# Nanobody substitutions against an AbiEi family antitoxin

An aspartate in a loop between a helix and a strand sat in the middle of a largely acidic site on the target, a type IV toxin-antitoxin system AbiEi family antitoxin from Microbacterium. Around it lay glutamates, a few arginines and some hydrophobic side chains. The structures and binding effects below were computed, so they are plausible estimates and not measurements.

Target sequence: MADIELMRFIERAPLRTVRWEDVAAHVPNAARTLARLADMGALTRIARGVYIAPPEGADGRTWKPPLEAAALALGTARYGQRRVVLAGIGAARHWGAIPRALANTTLAVAVRGRQPVTLETGGTVTFVHRNLEQLDATLEPTVLGEALVATPAQTIFDLTRRHNGVIPERDTDEAVRNLMSRITKEELADIALRAQRVPAAVTRILNQRALDG

Starting nanobody: EVQLVESGGGLVQPGGSLTLSCAASGFTISISAVAWYRQAPGKKRELVAGIFDTGSTSYMDSVKGRFTISRDNAKNSVYLQMNSLRAEDTAVYYCATNLNPRRVSFYPSKMDLWGQGTLVTVSS

Structure prediction before any mutation:
Amino acid sequence: MADIELMRFIERAPLRTVRWEDVAAHVPNAARTLARLADMGALTRIARGVYIAPPEGADGRTWKPPLEAAALALGTARYGQRRVVLAGIGAARHWGAIPRALANTTLAVAVRGRQPVTLETGGTVTFVHRNLEQLDATLEPTVLGEALVATPAQTIFDLTRRHNGVIPERDTDEAVRNLMSRITKEELADIALRAQRVPAAVTRILNQRALDG
Amino acid sequence: EVQLVESGGGLVQPGGSLTLSCAASGFTISISAVAWYRQAPGKKRELVAGIFDTGSTSYMDSVKGRFTISRDNAKNSVYLQMNSLRAEDTAVYYCATNLNPRRVSFYPSKMDLWGQGTLVTVSS
């Protein structure tokens, strides 16, 4: 496979992202080829063996994906399409509940025990195990393509559960406050009704008359 | 007019098998996320299995390895193959989708099109 054909393969991959293993069946010395393309600016390396084709016209040596998009790209390359959900503070960031870039984001995945990843483009991705089929999520645009993001109501519920311990409580409190205008009481109640444990903060929100819309 | 129609339910002995069908009309099922739910008497409707627009699948833990969801685009249908059936699988089974292709959640309150259901009884 010539370099131009390889670049089109990567650009068509989910979230414009491949692992070297995904390429190995198509080219000899896949790891070396991807590294060379990254050195030339045709790709952006976000983690060992993981490369993004940057948006049209961007130089892969200088362009950096937003942390949330990079997290989704990494997770999707590892686990497959629809097998990751941007969640917690990462979803809050996506919905505009935190108006600044953050050093940490969260992905929900179906597997347990995954260690955080510090991306070469900056920022840290924390993985949390979830039954993804039980998350309230929607397909959302990113700079790299479409991906699953927890809804505002699911994000409030998740952030009030506390505590991977990585995200400052100040940031989670800000996110929850800013997401309140995006939800109805009924949406949050639906999620709480199906959860095995309901955080006290969620119960308090559902009992407040100020959210009755 | 859009609709989903389930079929294939019935009475089966424990350890037996059934195939449920969900036929779509009025829209193309391959562009939607489609899921099977079940509801036993007095219980909440629960997700059993889902299939995304991409063909990726998800299953509740108690059915993994026993049930298989699949899609046949030529027949505009989704199927649930149920093997090694148990008494606890007794329920009315529903297929559902959201007609908005961006709504790919399997959360039941987000599904806007439901079939009428097909009864599965697992009994000696």

In the starting model, the binder's CDR2 lay against target Q81, R82 and E133. Its CDR3 ran past that aspartate, target D136, and reached both the strand carrying L139 and the helix carrying I191 and R194. Each mutant was made from the current lead, the best design up to that point, and compared with it.

## 1. F106V

Binder F106, in CDR3, rested against target E133 and was replaced with valine. Predicted affinity decreased sharply, and the starting design remained the lead.

The mutant could not be placed reliably on the target. Losing the large ring may have removed support that CDR3 needed in this sequence.

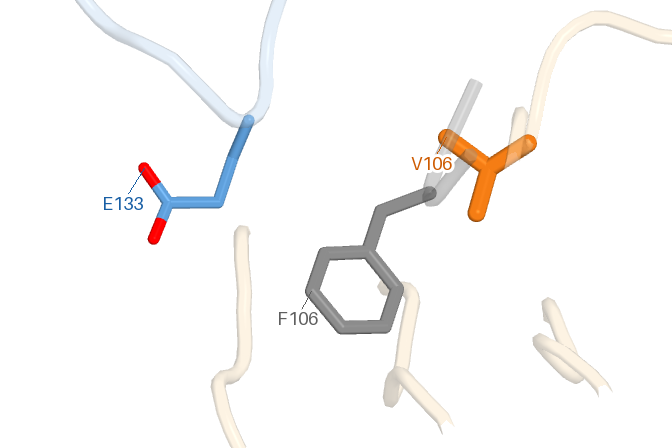
Binder F106V near target E133, with the old side chain in gray, the new one in orange and the target in blue. Dashes in these pictures mark polar contacts in a single prediction; some don't hold up in repeat predictions, and the text doesn't count them.

## 2. A33V

Binder A33, in CDR1, had no persistent contact with the target. Its substitution with valine was predicted to be beneficial, and the mutant became the current lead.

V33 made no persistent contact either. Elsewhere, binder V104 gained a backbone-to-backbone hydrogen bond with target A137, while binder K110 lost its salt bridge to target E187. The benefit was probably indirect, perhaps because the larger side chain adjusted the packing beneath CDR3.

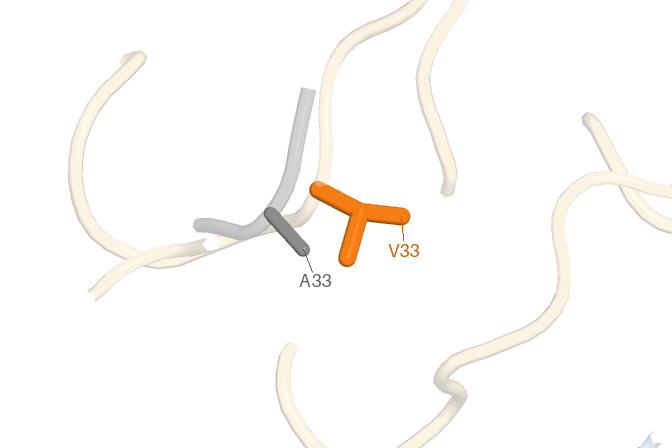
Binder A33V, with no target residue near enough to be drawn.

## 3. F106V

Valine again replaced binder F106, which still lay against target E133, this time with A33V present. The mutant was expected to be a stronger binder, making A33V+F106V the current lead.

V106 only grazed target E133 and R194, but the surrounding contacts shifted. Binder F52 traded target R82 for E133, and binder S56 gained packing and a hydrogen bond with E133, while binder L47 and S58 lost contacts with that glutamate. Only A33V distinguished this mutant from the first, so V33 may have allowed an arrangement in which CDR2 took over at E133.

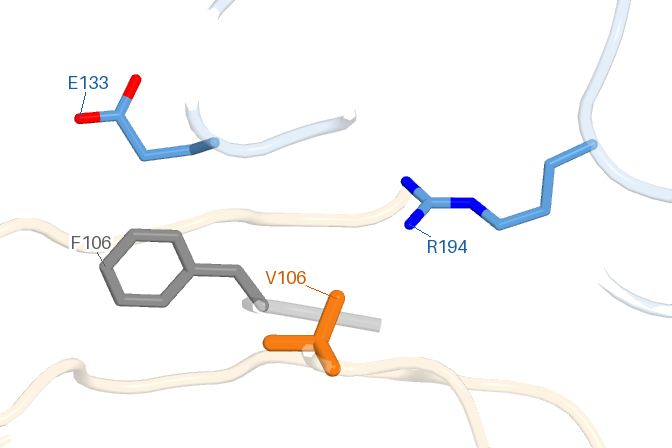
Binder F106V with target E133 and R194.

## 4. T54Q

Binder T54, in CDR2, leaned on target R82 and was changed to glutamine. The mutant was predicted to bind much worse and was set aside.

Q54 formed a hydrogen bond with R82 in place of the packing. A bond made by a long, flexible side chain may have been poor compensation for the fit of a compact, branched threonine.

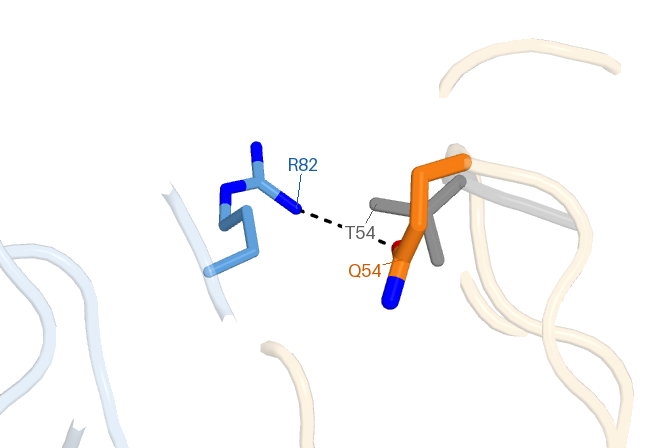
Binder T54Q beside target R82.

## 5. S105A

Binder S105, in CDR3, sat against target D136 and hydrogen-bonded to it. With alanine there, predicted affinity decreased greatly, and the lead was unchanged.

No dependable binding geometry emerged. Alanine is serine without its hydroxyl, so the likeliest cause was the loss of a hydrogen-bond donor for the aspartate's carboxylate.

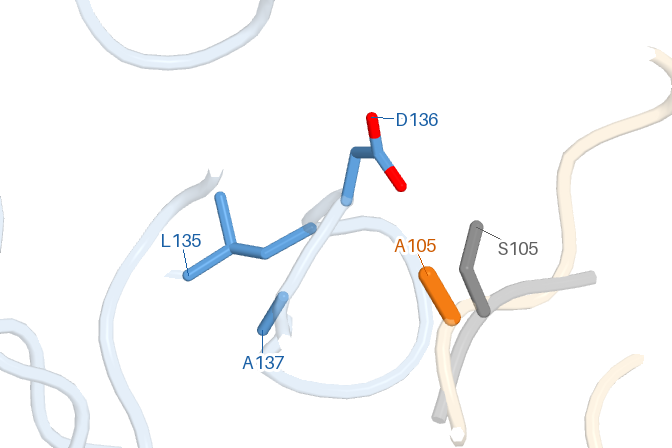
Binder S105A, overlaid on the earlier design's pose, with target L135, D136 and A137.

## 6. Y107L

Binder Y107, in CDR3, contacted target Q134, D136, D190, I191 and R194 and hydrogen-bonded to the Q134 backbone. Leucine in its place was predicted to be strongly deleterious and was not kept.

The mutant's position on the target was uncertain. Leucine is shorter and has no hydroxyl, and this version of the interface may have depended on tyrosine's reach between the target's helices.

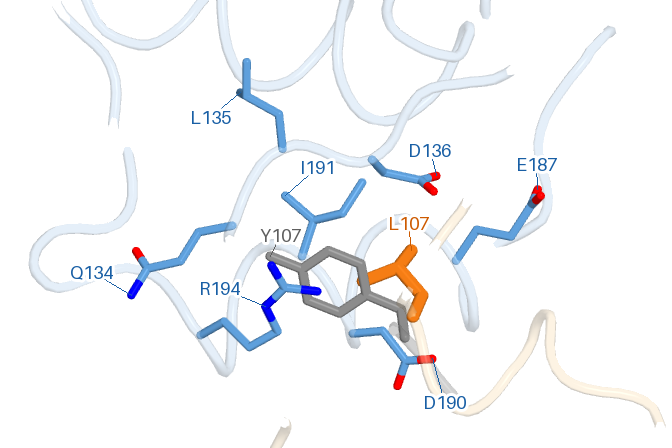
Binder Y107L among target Q134, L135, D136, E187, D190, I191 and R194.

## 7. S56V

Binder S56, the CDR2 serine that touched and hydrogen-bonded to target E133, became valine. This mutant was expected to be a far weaker binder, so A33V+F106V stayed in place.

The complex was too uncertain for its contacts to be read. Valine cannot donate a side-chain hydrogen bond, and it presumably put nonpolar bulk beside a carboxylate that had been paired with a hydroxyl.

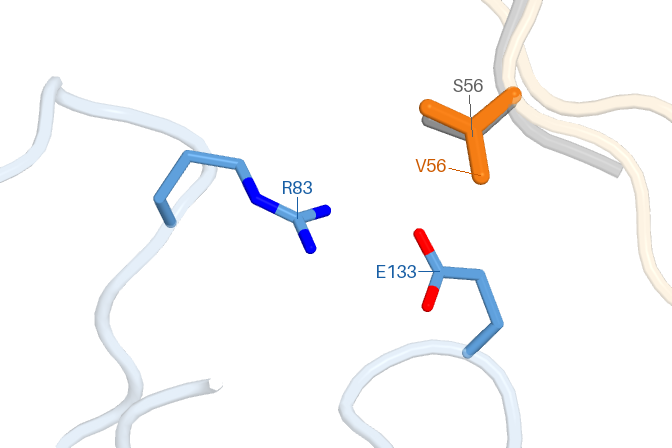
Binder S56V, superimposed on the earlier design's pose, with target R83 and E133.

## 8. Y107F

Phenylalanine replaced binder Y107, which bonded to the backbone of target Q134 and lay against D136 and the helix bearing I191. Predicted affinity decreased steeply, and the tyrosine was retained.

F107 kept the ring's packing partners and added target L135, but the hydrogen bond was gone. Binder S56 also lost its hold on target E133, and binder V104 lost its backbone bond to target A137. In this lead, the hydroxyl seemed to help align the wider interface.

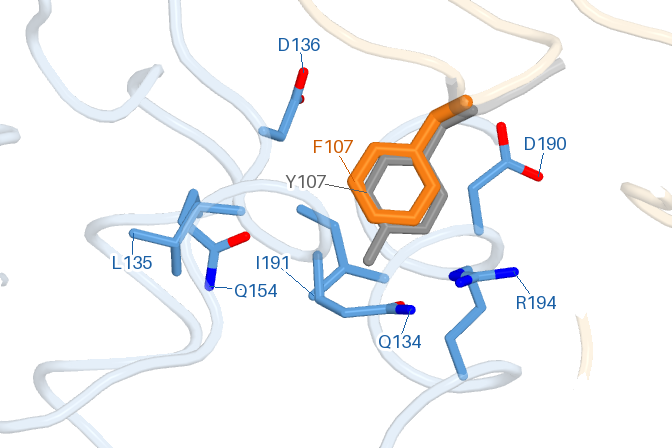
Binder Y107F with target Q134, L135, D136, Q154, D190, I191 and R194.

## 9. K110A

In the current lead, binder K110 of CDR3 formed salt bridges with target D136 and E187 and also pressed against E187. Predicted affinity increased when it was shortened to alanine, and A33V+F106V+K110A was carried forward.

A110 had no lasting contact with the target, but binder R103 now formed salt bridges with both D136 and E187. The acidic residues therefore kept a positive partner. Lysine may have been occupying a spot that the arginine, with its broad guanidinium group, filled better.

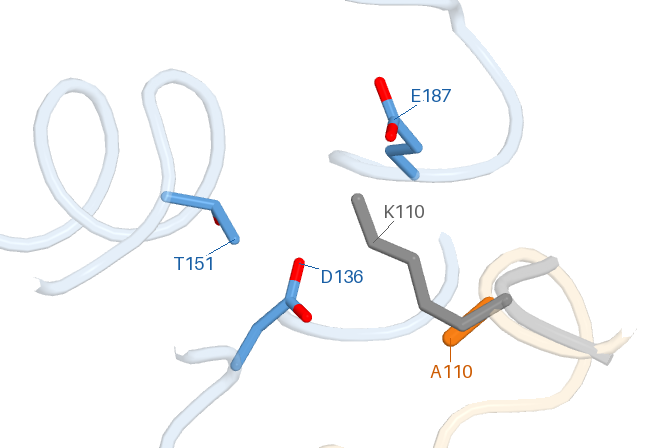
Binder K110A with target D136, T151 and E187.

## 10. F52K

Binder F52, whose ring lay against target E133, was exchanged for lysine. The substitution was predicted to be highly deleterious, and the lead did not change.

K52 formed a salt bridge with E133, and binder V104 gained packing against target A137, but binder S56 lost its packing against E133. The charge pair probably did not repay the cost of desolvating lysine and removing a rigid ring from CDR2.

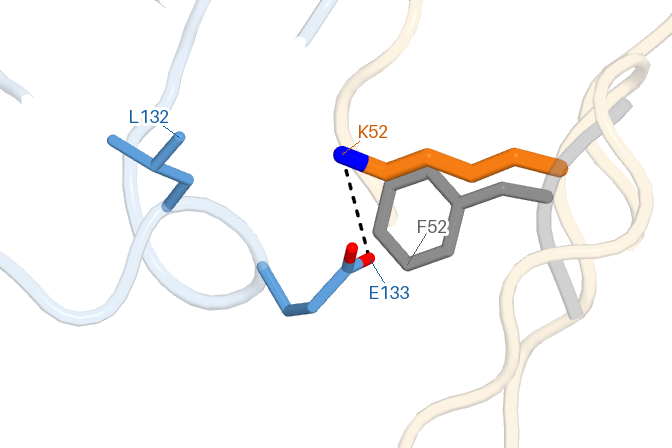
Binder F52K beside target L132 and E133.

## 11. P101F

Binder P101, in CDR3, made only glancing contact with target L139. The phenylalanine mutant was predicted to bind worse and was dropped.

F101 brushed L139 just as lightly, so the contacts did not explain the result. Proline's restricted backbone may have helped to shape the loop.

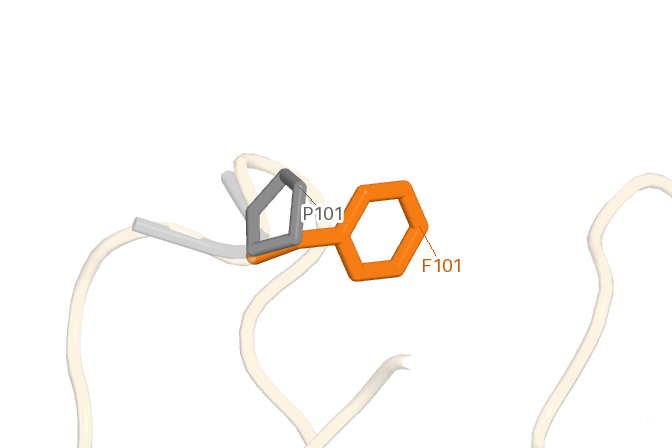
Binder P101F, with no target residue within drawing distance.

## 12. Y107L

Leucine was again substituted for binder Y107, now with K110A present. The tyrosine still bonded to the backbone of target Q134 and contacted Q134, D136, D190, I191 and R194. The substitution was predicted to be roughly neutral, and the lead kept its tyrosine.

L107 lost the Q134 contacts but stayed against D136, D190, I191 and R194. The hydrogen bond was thus dispensable here, in contrast to what mutants 6 and 8 had suggested. Possibly the salt bridges from binder R103 steadied CDR3 enough for nonpolar packing to suffice.

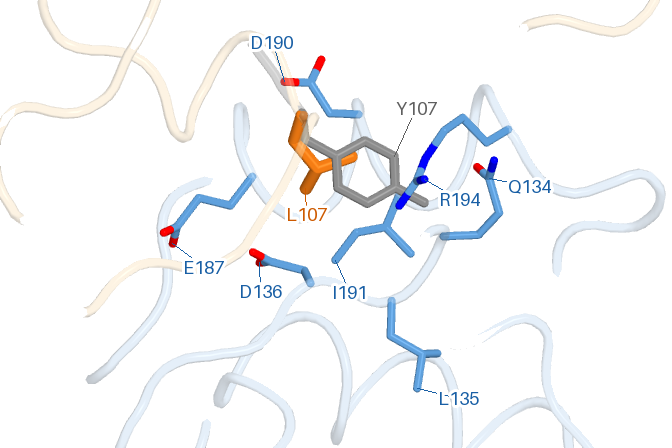
Binder Y107L surrounded by target Q134, L135, D136, E187, D190, I191 and R194.

## 13. S105F

Binder S105, still touching and hydrogen-bonded to target D136, was changed to phenylalanine. A much weaker binder was expected, and the serine stayed.

The prediction gave no trustworthy placement. Crowding by the ring may have contributed, but small alanine had also fared badly, which pointed to the missing hydroxyl as the shared cause.

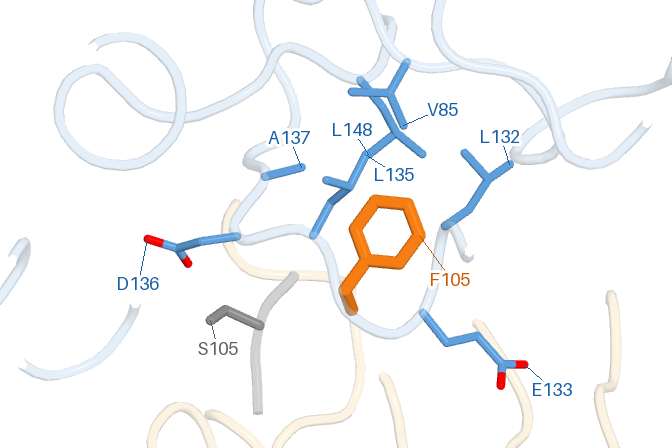
Binder S105F with target V85, L132, E133, L135, D136, A137 and L148.

## 14. Y107R

Arginine replaced binder Y107, which spanned from target Q134 and D136 to D190, I191 and R194. The mutant was predicted to bind far worse and was not carried forward.

It settled into no reliable orientation. Despite the nearby aspartates, a positive group probably suited this position poorly, since it would lie beside hydrophobic I191 and positively charged R194.

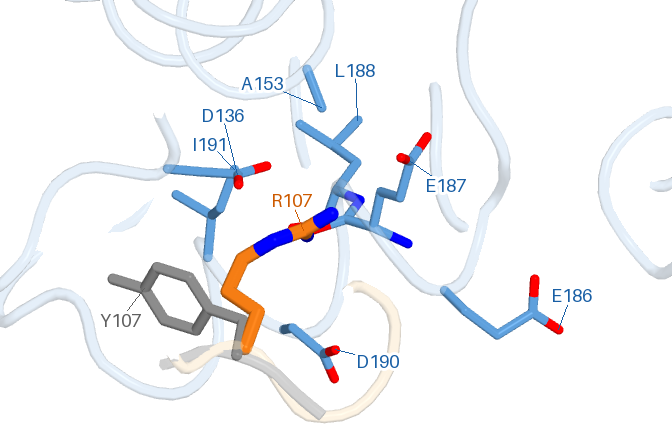
Binder Y107R, placed on the earlier design's pose, with target D136, A153, E186, E187, L188, D190 and I191.

## 15. V104W

Binder V104, in CDR3, touched target L148 and shared a backbone hydrogen bond with target A137. With tryptophan there, predicted affinity was about unchanged, and the lead kept its valine.

W104 preserved both interactions and added packing against target R82, L132, E133 and A137. The extra contact brought no predicted gain, perhaps because the main contributions here were ones that either residue could supply.

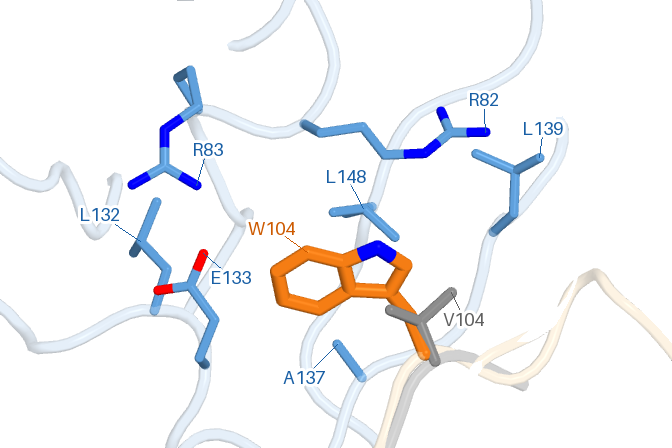
Binder V104W with target R82, R83, L132, E133, A137, L139 and L148.

## The best design

The best design was mutant 9, A33V+F106V+K110A. It was predicted to bind far better than the starting nanobody, and its interface was modelled with confidence.

Final sequence: EVQLVESGGGLVQPGGSLTLSCAASGFTISISVVAWYRQAPGKKRELVAGIFDTGSTSYMDSVKGRFTISRDNAKNSVYLQMNSLRAEDTAVYYCATNLNPRRVSVYPSAMDLWGQGTLVTVSS

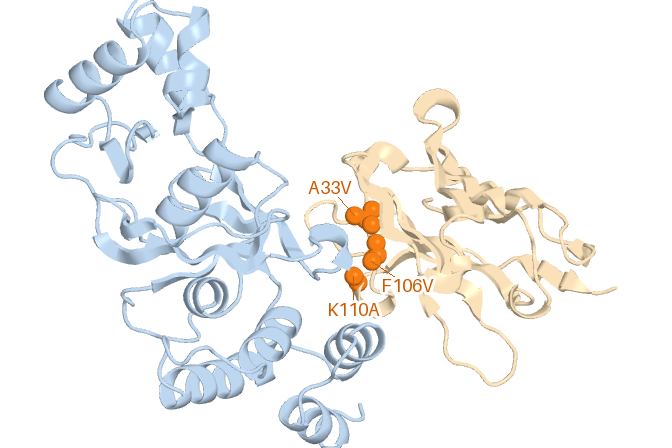
The whole final complex, with the target in pale blue, the binder in pale orange and the side chains that differ from the start as orange spheres.

## What this target wants from a binder

The predictions favored hydroxyl groups and well-placed arginines against the target's acidic residues. Binder S105 paired with target D136 and binder S56 with target E133, and every nonpolar replacement of these serines was predicted to be strongly deleterious. Binder R103 bridged target D136 and E187. The final model also paired binder R102 with target E146, binder S109 with target D190, and binder D53 with target R82, although these positions, like R103, were never varied.

Along the target strand from A137 to L139, binder R102 and V104 made backbone hydrogen bonds, and position 104 accepted valine or tryptophan. Against the target helix bearing I191, tyrosine was the safest choice at binder position 107, with leucine matching it only once K110A was present. The predictions also preferred the binder's aromatic F52, compact T54 and rigid P101 to the alternatives tried.

Small nonpolar residues were favored at binder positions 33, 106 and 110, with valine at 106 helping only after valine was in place at 33. These residues made little or no contact themselves and appeared to work by letting others engage. The predictions argued against removing the serine hydroxyls and against putting positive charge at binder positions 52 or 107 simply because an acidic target residue lay nearby.